The target is a glutaredoxin from Alteromonadales: MNKTPTQEDSLTLYHFVGCPFCTIAISPIKKLNLNVEMRDTMQNPQYRAELVKAMGRGTVPVLKIVAKDGTEKWLPESRDIAKYLEQKYG

The starting binder is a nanobody (VHH): QVQLVESGGGLVQPGGSLRLSCAASGSSGRLYPNGWYRQAPGEQRESVASMDLNGGTNYADSVKGRFTISRDNAKNTVALQMNSLKPEDTAVYYCHAIYLDGDSAGAYWGQGTQVTVSS

Backbone model:
Amino acid sequence: MNKTPTQEDSLTLYHFVGCPFCTIAISPIKKLNLNVEMRDTMQNPQYRAELVKAMGRGTVPVLKIVAKDGTEKWLPESRDIAKYLEQKYG
Amino acid sequence: QVQLVESGGGLVQPGGSLRLSCAASGSSGRLYPNGWYRQAPGEQRESVASMDLNGGTNYADSVKGRFTISRDNAKNTVALQMNSLKPEDTAVYYCHAIYLDGDSAGAYWGQGTQVTVSS
Repeated sequence: MNKTPTQEDSLTLYHFVGCPFCTIAISPIKKLNLNVEMRDTMQNPQYRAELVKAMGRGTVPVLKIVAKDGTEKWLPESRDIAKYLEQKYG
Repeated sequence: QVQLVESGGGLVQPGGSLRLSCAASGSSGRLYPNGWYRQAPGEQRESVASMDLNGGTNYADSVKGRFTISRDNAKNTVALQMNSLKPEDTAVYYCHAIYLDGDSAGAYWGQGTQVTVSS
């Protein structure tokens, strides 16, 4: 049996190609083999609109965390995202 | 409000040239215009050319060899020289820029400028 991720939360990363801070958040996603939906805010203006509505600004990366019960948390800043992922899933 | 001002679009015959330019206003140098997207009728918006913070360039395969992105660092403007234009280059061209804020970056884009290549 392959390793089964213990990921119970739905994870979405708001980012864009060429953002240097986004790679800091992406690194632990790859290292920990997490299932994360990637939303490119420069390619799709709806994703930017969602981000601005939730955060009051369009800066990336931002990790959207949705628990099984539907509770949403929006976590900005690349280093904080990386720390969170390592602490929770590392 | 940050404003990106595109200029240089228009109507041109196949084989012609246009030069798009983009300048940022309302920013004290924290905004870095760095690229161009386009959207043709019925298509998704696509990256055309971009320049990274180290000056490296990237181009869509369909424009490579015909388009050249450049920056004027003193004026903080980005330009796109478009040569050997083809009807499939017809699109609205959007300048985009990034800004850095803490451990995050934002992106802005303009209202776009129409480029029409038609005989």

Residues are numbered sequentially along each chain, not by an antibody scheme. All structures and binding effects here are inferred by computation, not observed.

The site is mostly loops. On the target, Phe16, Val17, Pro20, Phe21 and Met42 offer hydrophobic surface, next to the stretch from Gly58 to Pro61 and a polar patch of Glu77, Ser78 and Arg79. The starting nanobody meets this face mainly with CDR3. Every mutation below is in the binder, made on the best design so far.

## Variant 1: N58T and H96Y

The N58T/H96Y variant is predicted to bind more tightly than the starting design. Binder position 58, in CDR2, has no stable contact before or after. In CDR3, Tyr96 rests against target Met42, as histidine did. The larger ring could suit that hydrophobic neighbor, but neither mutation is tested alone. Both are kept.

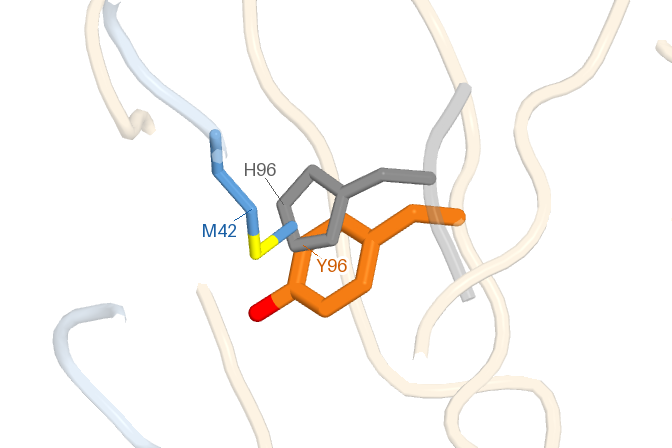
H96Y beside target Met42, with the old side chain gray, the new one orange and target residues blue. Each close-up shows one of several predicted models, with close polar atoms joined by dashes; the text goes by what most predictions agree on, which may be fewer bonds.

## Variant 2: Y96W and D103R

For Y96W with D103R, predicted binding is far worse, and no reliable pose emerges. Binder Tyr96 had packed against target Met42, while Asp103 had made backbone hydrogen bonds to target Glu77 and Ser78. Arginine might look attractive near Glu77, but target Arg79 is also adjacent, and tryptophan may be too bulky at 96. Both are dropped.

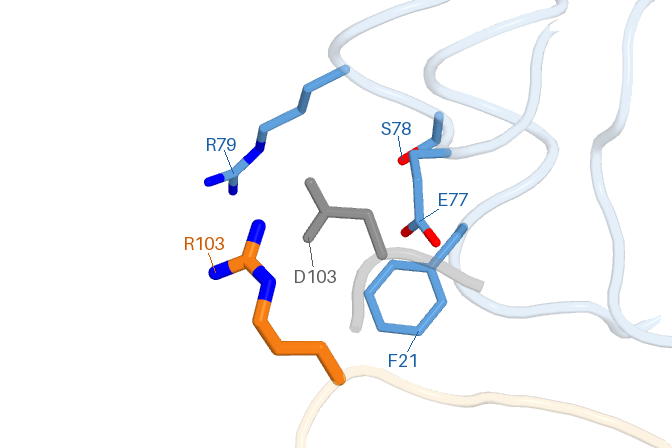
D103R laid onto the earlier design's pose, with target Phe21, Glu77, Ser78 and Arg79.

## Variant 3: S104L and G106N

The S104L/G106N variant is predicted to bind much less tightly, with no convincing pose. In CDR3, Ser104 had hydrogen-bonded to target Glu77, which leucine's side chain cannot do. Binder Gly106 had only grazed target Phe16, Gly58 and Thr59. Either mutation could be responsible, and neither stays.

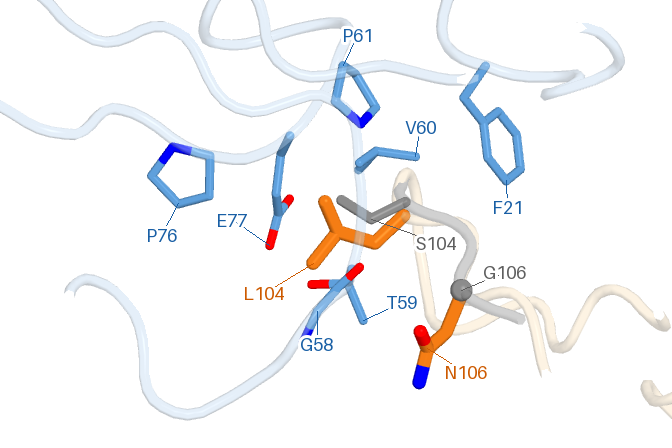
S104L and G106N near target Phe21, Gly58 to Pro61, Pro76 and Glu77.

## Variant 4: G56V

Next is G56V, which enhances predicted binding. Neither residue at this CDR2 position has a lasting target contact. Elsewhere, binder Asn34 gains a hydrogen bond to the backbone of target Gly18, and binder Tyr37 gains one to target Asp40. Valine may act indirectly, perhaps by restricting a flexible loop. It is carried forward.

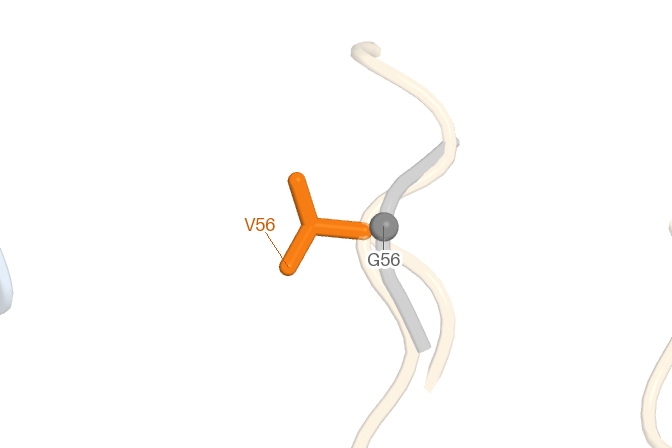
G56V with the old binder laid onto the new pose, and no target residue close enough to draw.

## Variant 5: T58E

The binder bearing T58E is expected to engage the target about as tightly as the best design so far. Binder Thr58 now lies against target Val17, and glutamate does the same, its charge finding no partner. Threonine stays.

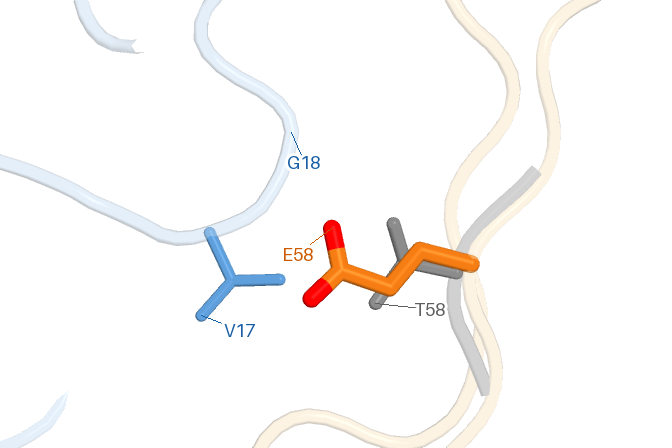
T58E beside target Val17 and Gly18.

## Variant 6: Y99D

Taken alone, Y99D is predicted to weaken binding severely, and it yields no dependable pose. Tyr99, in CDR3, had packed against target Thr59. A short, charged aspartate replaces little of that ring's surface and might also disturb the loop's shape. Tyrosine stays.

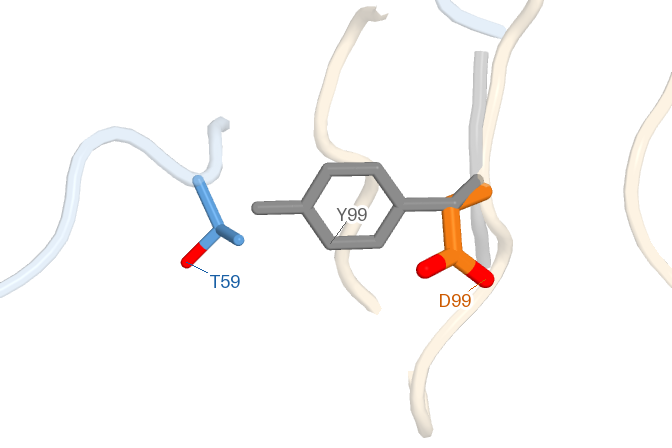
Y99D beside target Thr59.

## Variant 7: Y96G and Y99S

With Y96G and Y99S, the modelled interface is far worse, with no credible pose. By now binder Tyr96 packs against target Phe16 and Met42 and hydrogen-bonds to the backbone of Val17. Glycine removes that whole side chain, while serine removes the ring that lay against target Thr59. Both losses could matter, and both mutations are discarded.

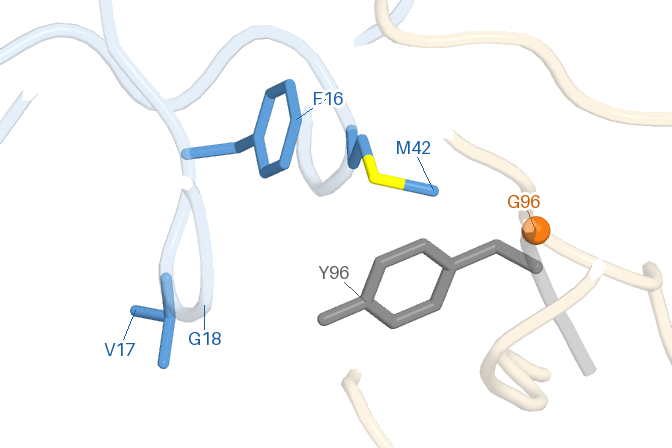
Y96G with target Phe16, Val17, Gly18 and Met42.

## Variant 8: D101S and G106D

The D101S/G106D variant is predicted to bind about as tightly as the best design so far. In CDR3, Ser101 gives up aspartate's salt bridge to target Arg57 and only brushes Glu77. Binder Asp106 gains a salt bridge to target Arg48 and packs against Gly58 and Thr59, while binder Tyr99 loses its Thr59 contact. Gains and losses may cancel. Neither mutation is kept.

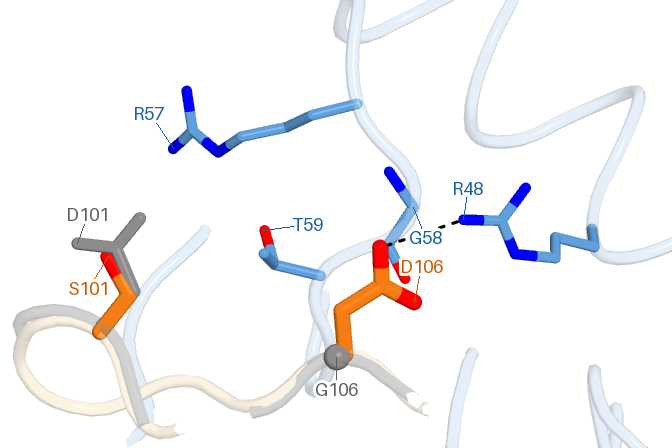
G106D and D101S with target Arg48, Arg57, Gly58 and Thr59.

## Variant 9: S104T

S104T diminishes predicted binding. Binder Ser104 had hydrogen-bonded to target Glu77. Threonine bonds to target Thr59 instead and presses against Thr59, Val60 and Glu77, while binder Asp103 loses its packing against target Arg79. The extra methyl seems to displace the loop from a snug spot, so more contact need not mean a better fit. Serine stays.

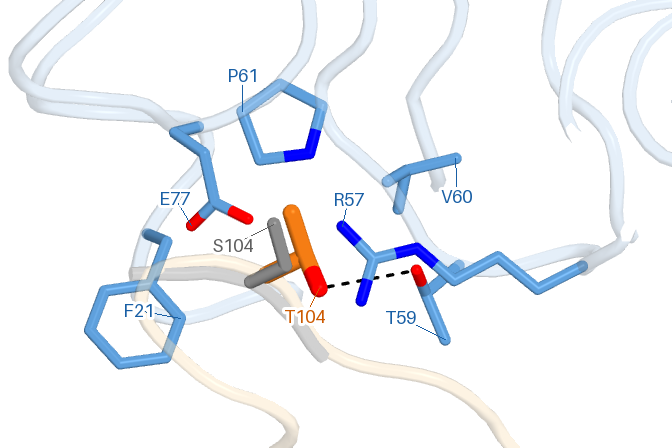
S104T among target Phe21, Arg57, Thr59, Val60, Pro61 and Glu77.

## Variant 10: I98K and G106I

The binder bearing I98K and G106I is expected to hold the target far less tightly. In CDR3, Ile98 had packed against target Phe16 and Pro20. Lysine trades Pro20 for Met42 and hydrogen-bonds to the Val17 backbone, while binder Ile106 packs against target Gly58 and Thr59.

Other CDR3 residues gain packing, but binder Asn34 and Tyr37 lose their hydrogen bonds to target Gly18, Val17 and Asp40. A charge on this hydrophobic patch is a plausible culprit, though isoleucine may contribute. Both are rejected.

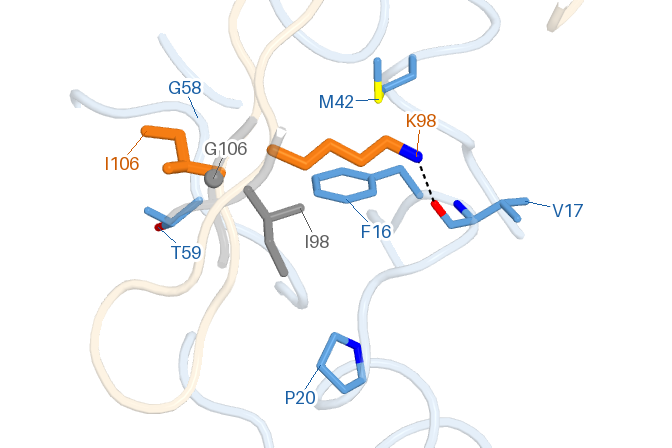
I98K and G106I with target Phe16, Val17, Pro20, Met42, Gly58 and Thr59.

## Variant 11: D101I and G106L

The D101I/G106L variant is predicted to bind more tightly than the best design so far. Binder Leu106 packs against target Gly58 and Thr59, which glycine only skimmed. Binder Ile101 gives up the salt bridge to target Arg57 and makes just glancing contact with Thr59 and Glu77.

Binder Tyr99 again leaves target Thr59, so that contact alone probably doesn't explain variant 6. Leucine's packing is an appealing explanation for the gain, but the mutations are not separated. Both are carried forward.

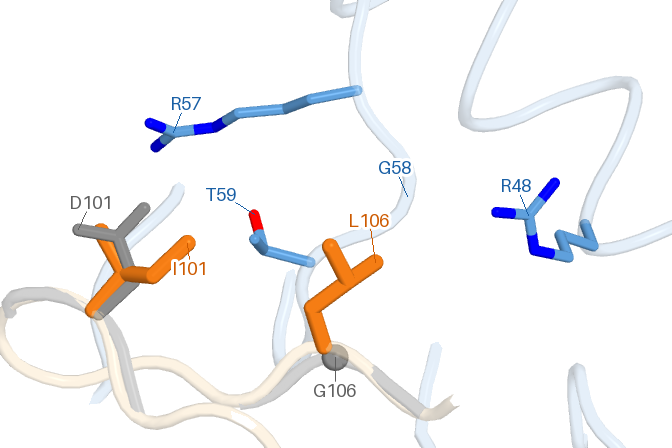
G106L and D101I with target Arg48, Arg57, Gly58 and Thr59.

## Variant 12: D103G

For D103G, the interface is predicted to bind worse. Binder Gly103 keeps the backbone hydrogen bonds to target Glu77 and Ser78 but loses aspartate's packing against them and Arg79. That packing, or a less flexible backbone, apparently outweighs having a like charge near Glu77. Aspartate stays.

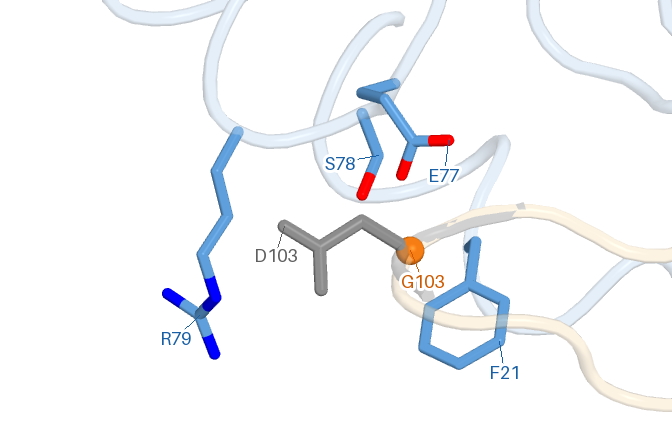
D103G beside target Phe21, Glu77, Ser78 and Arg79.

## Variant 13: T58W and L106Q

The T58W/L106Q variant has lower predicted affinity. Binder Trp58 makes fuller contact with target Val17 than threonine did, while the polar Gln106 keeps target Thr59 but loses Gly58. Binder Trp109 picks up target Arg48, but binder Tyr37 loses its Val17 hydrogen bond and Asp40 packing, and Tyr96 leaves target Phe16. The pose may have shifted, and neither mutation is kept.

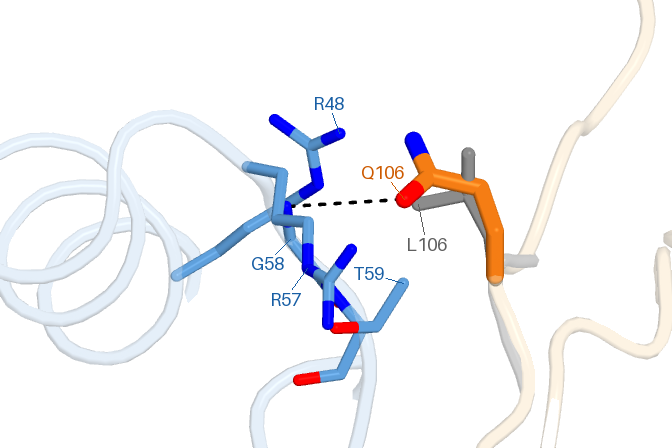
L106Q with target Arg48, Arg57, Gly58 and Thr59.

## Variant 14: Y32R and G102R

Y32R with G102R reduces computed binding. Position 32, in CDR1, has no stable contact either way. Binder Gly102 had grazed target Phe21 and Glu77, whereas arginine forms a salt bridge with Glu77 but sits near the like-charged Arg57.

Binder Trp109 gains target Arg48, Tyr37 loses the same contacts as in variant 13, and binder Gln44 leaves target Gln43. Repulsion and these losses may outweigh the bridge. Both mutations are dropped.

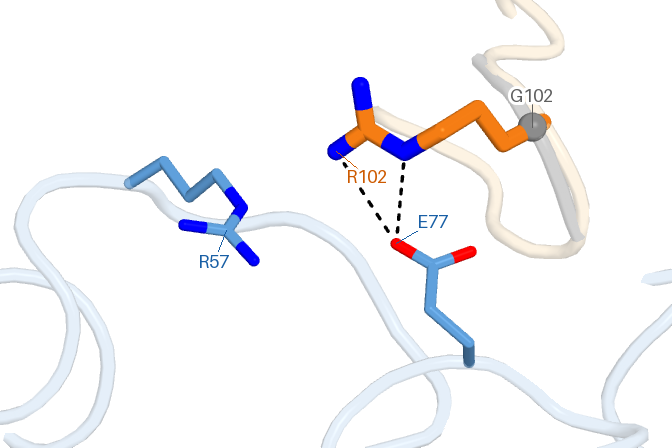
G102R with target Arg57 and Glu77.

## Variant 15: Y96N and S104F

The binder bearing Y96N and S104F is expected to engage the target far more weakly, and it has no trustworthy pose. Asparagine removes the ring that lay against target Phe16 and Met42. Phenylalanine cannot reproduce serine's hydrogen bond to target Glu77 and probably crowds a spot where even threonine fared worse. Neither stays.

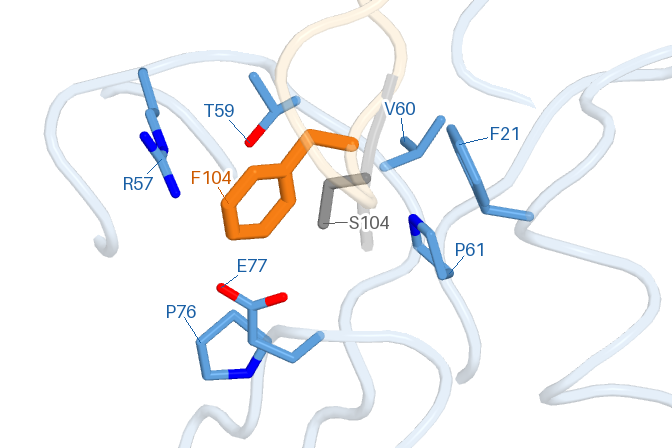
S104F among target Phe21, Arg57, Thr59, Val60, Pro61, Pro76 and Glu77.

## Variant 16: I101V and L106V

The I101V/L106V variant is expected to bind less tightly than the best design so far. Binder Val101 still skims target Thr59 and Glu77, and Val106 still packs against target Gly58 and Thr59. The contacts don't explain the drop, though shorter side chains may bury less surface. Neither is kept.

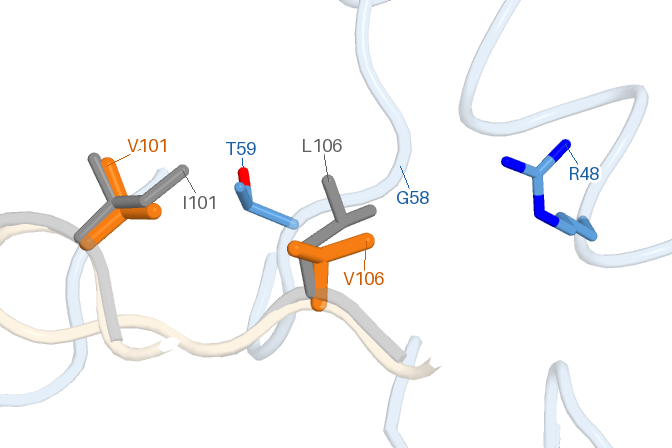
L106V and I101V with target Arg48, Gly58 and Thr59.

## What this target wants

The best design overall is variant 11, carrying G56V, N58T, H96Y, D101I and G106L: QVQLVESGGGLVQPGGSLRLSCAASGSSGRLYPNGWYRQAPGEQRESVASMDLNGVTTYADSVKGRFTISRDNAKNTVALQMNSLKPEDTAVYYCYAIYLIGDSALAYWGQGTQVTVSS

It is predicted to bind far better than the start, with moderate confidence in the modelled interface.

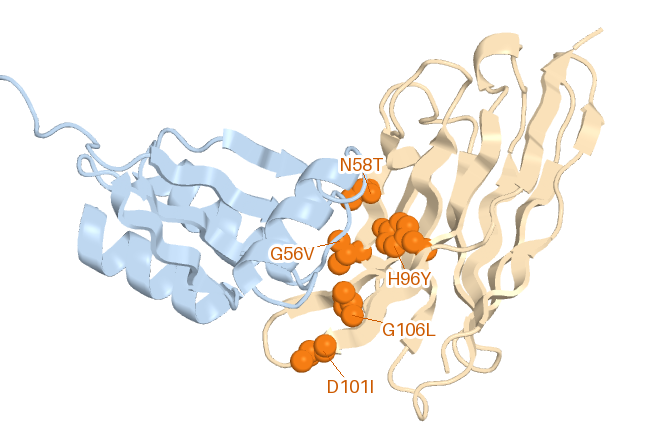
The final complex, with the target pale blue, the binder pale orange and side chains that differ from the start as orange spheres.

The predictions favor covering the target's hydrophobic patch with binder Tyr96 on Phe16 and Met42, Ile98 on Phe16 and Pro20, and Leu100 on Phe21, supported by binder Ala107 and Trp109. Binder Asn34, Tyr37 and Tyr96 add hydrogen bonds to the target's Val17 and Gly18 backbone, and Tyr37 also bonds to target Asp40.

Further along CDR3, they favor Asp103 against target Glu77 to Arg79, a small Ser104 bonding to Glu77, and Ala105 pairing its backbone with target Val60. Leu106 over target Gly58 and Thr59 does best, in combination with Ile101. Val56 and Tyr99 are worth keeping even without steady target contact.

They disfavor enlarging binder position 104, putting glycine at 103 or aspartate at 99 and, on evidence from paired mutations only, replacing Tyr96 or charging position 98. No variant with a new salt bridge improves predicted binding, so close fit appears to matter more here than added charge pairs.